# Mutating an antibody against a Paraburkholderia acetyltransferase

A phenylalanine on a helix of the target, a GNAT family acetyltransferase from Paraburkholderia, meets both chains of this antibody Fv. Beside it sits an aspartate, with more hydrophobic residues nearby.

Target sequence: MAEVCYRLIVTDRLTPIGYCTFCIQISHWQDVEVDLDEVWLARDYRGKGIGQAMAEKVADITIVTLEELDARVKENSRRQLGLDVCVGGDVYSRSGESFVRCTCDALIAGADFTDWHALRFTRFGCDARW

Starting antibody: VH: QVQLVQSGAEVKKPGSSVKVSCKASGYTFTNEFIHWVRQAPGQGLEWMGWIFPNDGQTQYNEKFKGRVTITADKSTSTAYMELSSLRSEDTAVYYCARVPKASGYWGQGTTVTVSS VL: DIQMTQSPSSLSASVGDRVTITCKASQNIFKYLAWYQQKPGKAPKSLISSKSGLQSGVPSRFSGSGSGTDFTLTISSLQPEDFATYFCQQHRSYPVTFGQGTKVEIK

HC and LC mark the antibody's heavy and light chains, each numbered sequentially, and residues without either label belong to the target. Every structure and binding outcome here is computed, not measured.

## LC His91 to Leu

Should I expect LC His91 to Leu, in CDR-L3, to leave binding intact, or change it?

Prediction: Change it, for the better. Histidine rests against Phe113, while leucine also reaches Ala109 and Asp112, suggesting that a nonpolar side chain suits this helix face. Although LC Arg92 loses its salt bridges to Glu56 and Asp60, the variant becomes the current lead.

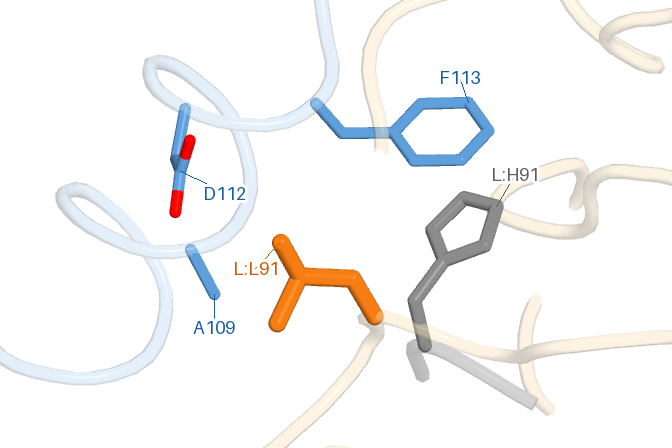
LC His91 (gray) to Leu (orange), with target residues Ala109, Asp112 and Phe113 in blue. Throughout, dashed lines are the polar contacts of just the one model drawn; the text counts only contacts that most of the models share.

## HC Asn31 to Ser

True or false: HC Asn31 to Ser, in CDR-H1, strengthens binding.

Prediction: False; binding is essentially unchanged. Both small polar residues lie against Arg120, apparently doing the same job. The current lead keeps asparagine.

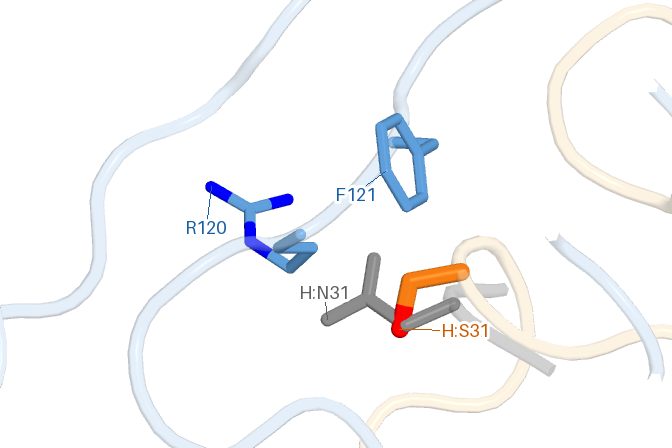
HC Asn31 to Ser, with Arg120 and Phe121.

## HC Lys101 to Ser

What does HC Lys101 to Ser, in CDR-H3, do to the strength of the complex?

Prediction: Nothing notable. Lysine hydrogen-bonds to the backbone of Asp112 and Thr114, whereas serine only grazes that stretch. Those bonds may add little, or a new one from HC Asn54 to the Phe121 backbone may compensate. Lysine stays.

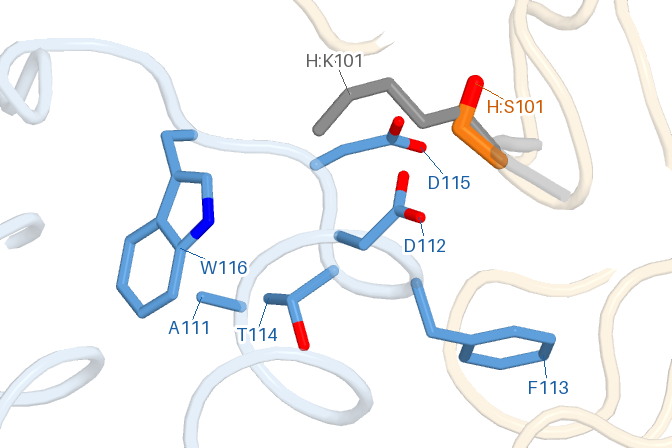
HC Lys101 to Ser, with the target stretch from Ala111 through Trp116.

## LC Ser93 to Arg

Should I expect LC Ser93 to Arg, in CDR-L3, to preserve binding, or alter it?

Prediction: Preserve it. Serine skims Gln52 and Glu56, while arginine leans on the first and forms a salt bridge with the second. The cost of taking water away from the charges may cancel the gain, and the mutation is not kept.

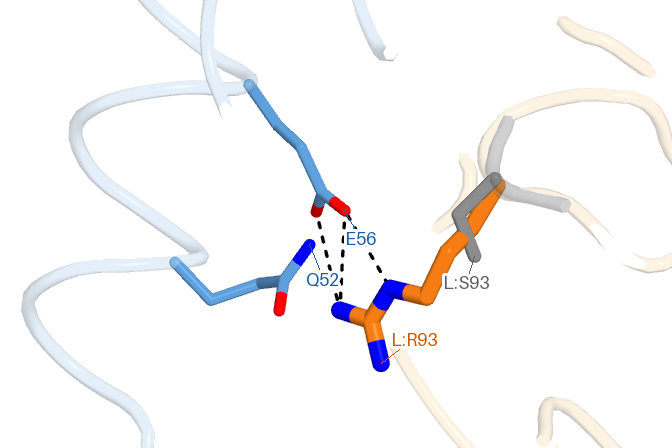
LC Ser93 to Arg, with Gln52 and Glu56.

## HC Asn54 to Ala

True or false: HC Asn54 to Ala, in CDR-H2, strengthens binding.

Prediction: True, binding improves. Both residues sit against Thr122, so the local contacts do not explain why. Elsewhere, HC Val99 gains packing against Asp112 and Phe113, and HC Lys101 against Thr114, while some contacts go, including that of LC Leu91 with Ala109. This variant, carrying LC Leu91 and HC Ala54, becomes the current lead.

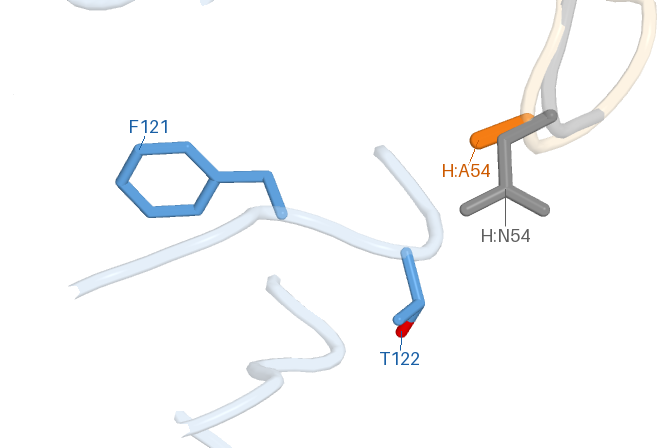
HC Asn54 to Ala, with Phe121 and Thr122.

## LC Ser93 to Val

What does LC Ser93 to Val do to the strength of the complex?

Prediction: Very little. In the current lead, serine hydrogen-bonds to Gln52. Valine has no hydroxyl to do so and only brushes the target, while LC Arg92 regains its salt bridge to Asp60. Given the arginine result too, the position seems permissive. Serine remains.

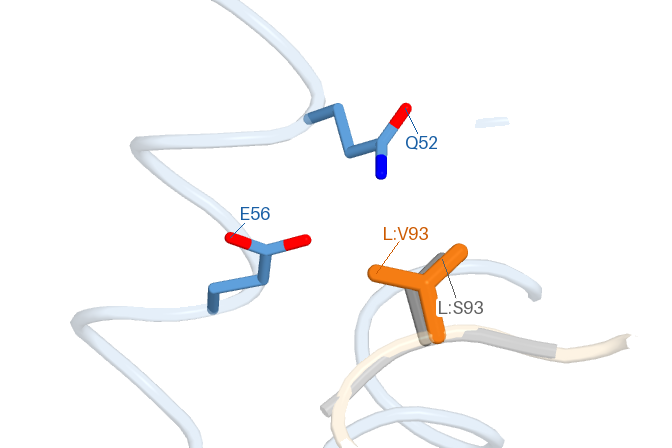
LC Ser93 to Val, with Gln52 and Glu56.

## HC Phe33 to Leu

Should I expect HC Phe33 to Leu, in CDR-H1, to leave binding intact, or change it?

Prediction: Leave it intact. The phenyl ring touches Ile108, Asp112 and Phe124. Leucine keeps only Asp112, and HC Lys101 loses its bond to that residue's backbone. A smaller hydrophobic side chain appears sufficient, but phenylalanine stays.

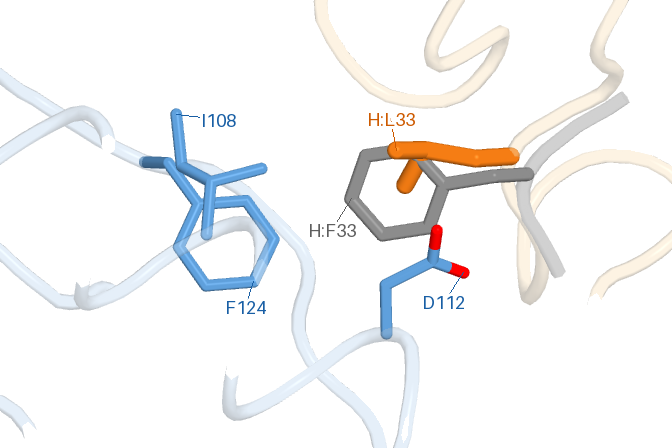
HC Phe33 to Leu, with Ile108, Asp112 and Phe124.

## HC Gln57 to Leu

True or false: HC Gln57 to Leu, in CDR-H2, tightens binding.

Prediction: False; binding stays about the same. Glutamine's amide hydrogen-bonds to the Phe124 backbone, whereas nonpolar leucine makes only glancing contact with Ile108 and Phe124. The bond looks dispensable, and the current lead is unchanged.

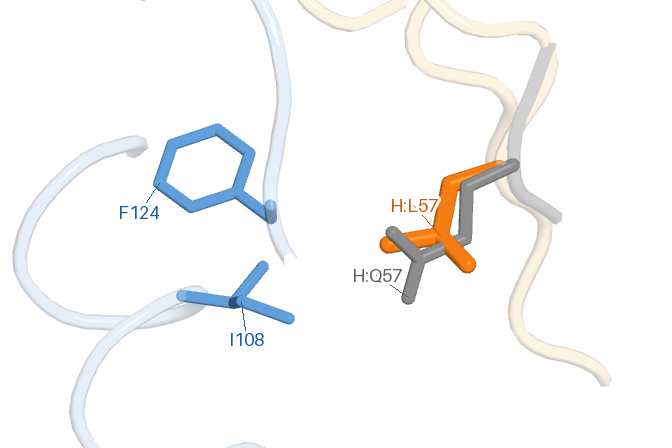
HC Gln57 to Leu, with Ile108 and Phe124.

## HC Gln57 to Ser

What does HC Gln57 to Ser do to the strength of the complex?

Prediction: Nothing notable. The shorter serine gives up the Phe124 bond and has no lasting contact with the target, further suggesting that this position contributes little. Glutamine is retained.

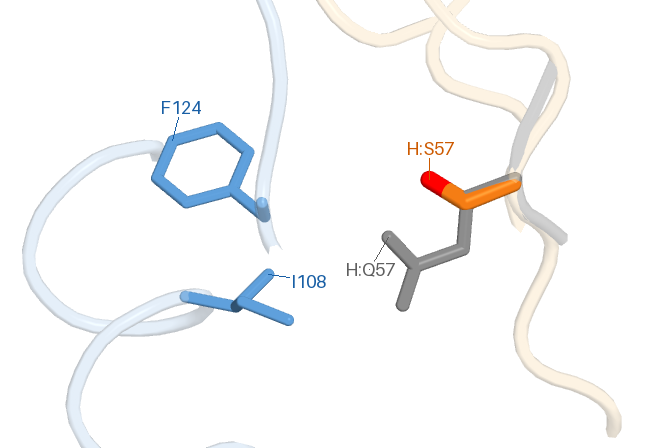
HC Gln57 to Ser, with Ile108 and Phe124.

## HC Phe33 to Tyr

Should I expect HC Phe33 to Tyr to leave binding intact, or change it?

Prediction: Change it, for the worse. Tyrosine keeps Ile108 and Asp112 but loses Phe124. Leucine loses that contact harmlessly, so the likelier cause lies in CDR-H2, where HC Phe52, HC Ala54 and HC Asp55 lose their packing against Phe124, Thr122 and Arg123, respectively. The added hydroxyl may unsettle that loop's fit. The mutation is dropped.

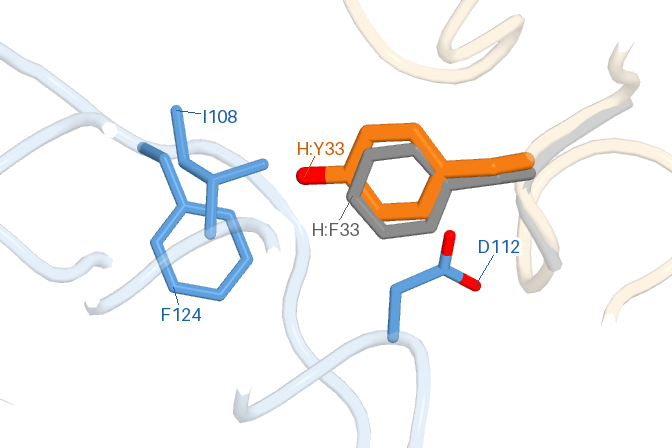
HC Phe33 to Tyr, with Ile108, Asp112 and Phe124.

## HC Phe33 to Trp

True or false: HC Phe33 to Trp strengthens binding.

Prediction: False; binding hardly shifts. The larger, mostly nonpolar ring keeps all of phenylalanine's partners and adds Ala111, so bulk alone is unlikely to explain the tyrosine result. The current lead keeps phenylalanine.

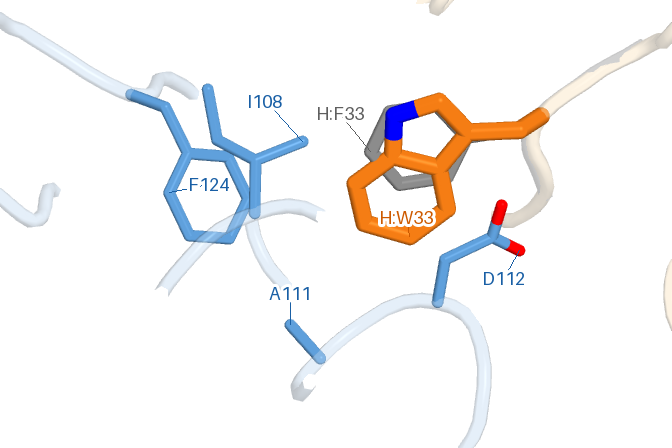
HC Phe33 to Trp, with Ile108, Ala111, Asp112 and Phe124.

## LC Tyr32 to Arg

What does LC Tyr32 to Arg, in CDR-L1, do to the strength of the complex?

Prediction: Little either way. Tyrosine lies against Gly110 and Phe113, while arginine scarcely reaches Phe113 and Thr114. LC Lys51 also loses contacts there, but salt bridges from LC Arg92 to Glu56 and Asp60 may offset the losses. Tyrosine stays.

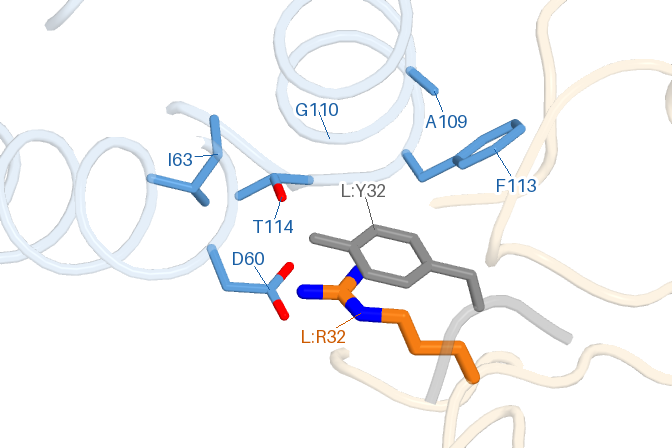
LC Tyr32 to Arg, with Asp60, Gly110, Phe113 and Thr114.

## LC Leu91 to Ile

Should I expect LC Leu91 to Ile to preserve binding, or alter it?

Prediction: Preserve it. Either isomer presses against Phe113, and with isoleucine LC Ala34 does too. Aliphatic character seems to matter more than where the side chain branches. Leucine is carried forward.

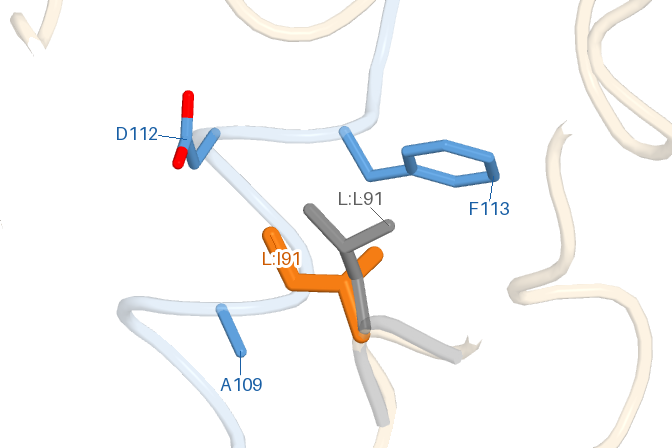
LC Leu91 to Ile, with Ala109, Asp112 and Phe113.

## HC Phe33 to Asn

True or false: HC Phe33 to Asn strengthens binding.

Prediction: False; binding gets much weaker. Asparagine gains a hydrogen bond to Asp112 but leaves Ile108 and Phe124, and HC Val99 loses its packing against Asp112 and Phe113. Since the similarly sized leucine is tolerated, polarity beside this hydrophobic patch is the probable cause. The mutation is discarded.

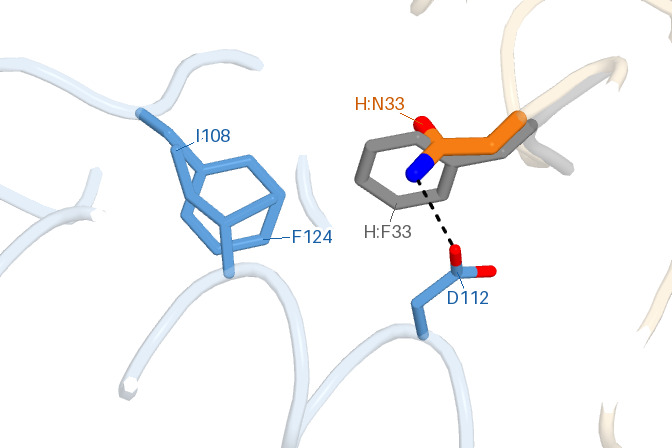
HC Phe33 to Asn, with Ile108, Asp112 and Phe124.

## HC Asp55 to Asn

What does HC Asp55 to Asn, in CDR-H2, do to the strength of the complex?

Prediction: Nothing notable. Aspartate rests on Arg123 and hydrogen-bonds to the Phe124 backbone, while neutral asparagine only skirts them. Neither the charge nor the bond seems essential. Aspartate remains.

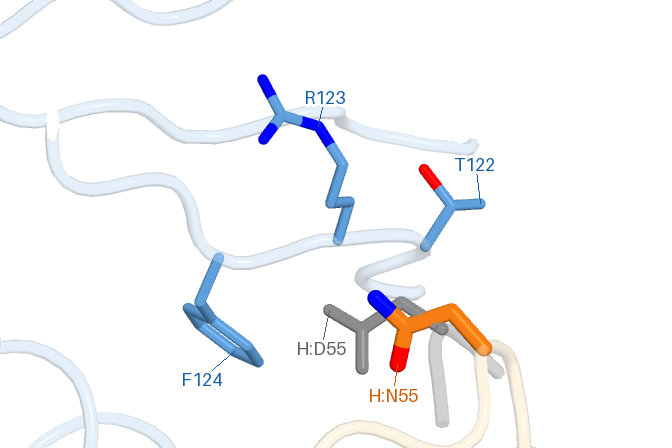
HC Asp55 to Asn, with Thr122, Arg123 and Phe124.

## What does this target want from a binder?

The best design combines LC His91 to Leu with HC Asn54 to Ala. It is predicted to bind far better than the starting antibody, through a confidently modelled interface.

Final antibody: VH: QVQLVQSGAEVKKPGSSVKVSCKASGYTFTNEFIHWVRQAPGQGLEWMGWIFPADGQTQYNEKFKGRVTITADKSTSTAYMELSSLRSEDTAVYYCARVPKASGYWGQGTTVTVSS VL: DIQMTQSPSSLSASVGDRVTITCKASQNIFKYLAWYQQKPGKAPKSLISSKSGLQSGVPSRFSGSGSGTDFTLTISSLQPEDFATYFCQQLRSYPVTFGQGTKVEIK

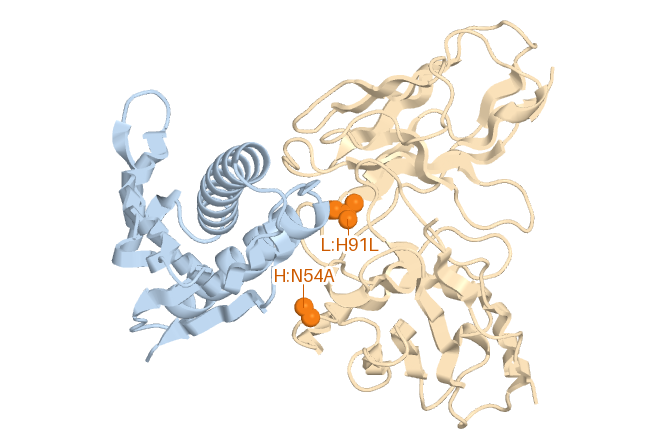
The final complex, with the target pale blue, the antibody pale orange, and the LC Leu91 and HC Ala54 side chains as orange spheres.

The modelled interface centres on Ile108, Asp112 and Phe113 in the helix, together with the stretch from Arg120 through Phe124. The predictions favor an aliphatic residue, leucine or isoleucine, at LC position 91 against Phe113, and alanine over asparagine at HC position 54 beside Thr122. At HC position 33 they favor a hydrophobic side chain, with phenylalanine, leucine and tryptophan about equal.

HC His35 bonds to Asp112, HC Trp50 covers Ile108, and HC Phe52 meets Phe121 and Phe124, though no variant tests them. HC positions 31, 55, 57 and 101 and LC positions 32 and 93 accept the mutations tried without predicted benefit.

The predictions argue against tyrosine and especially asparagine at HC position 33, and against assuming that an extra hydrogen bond or salt bridge makes a better binder.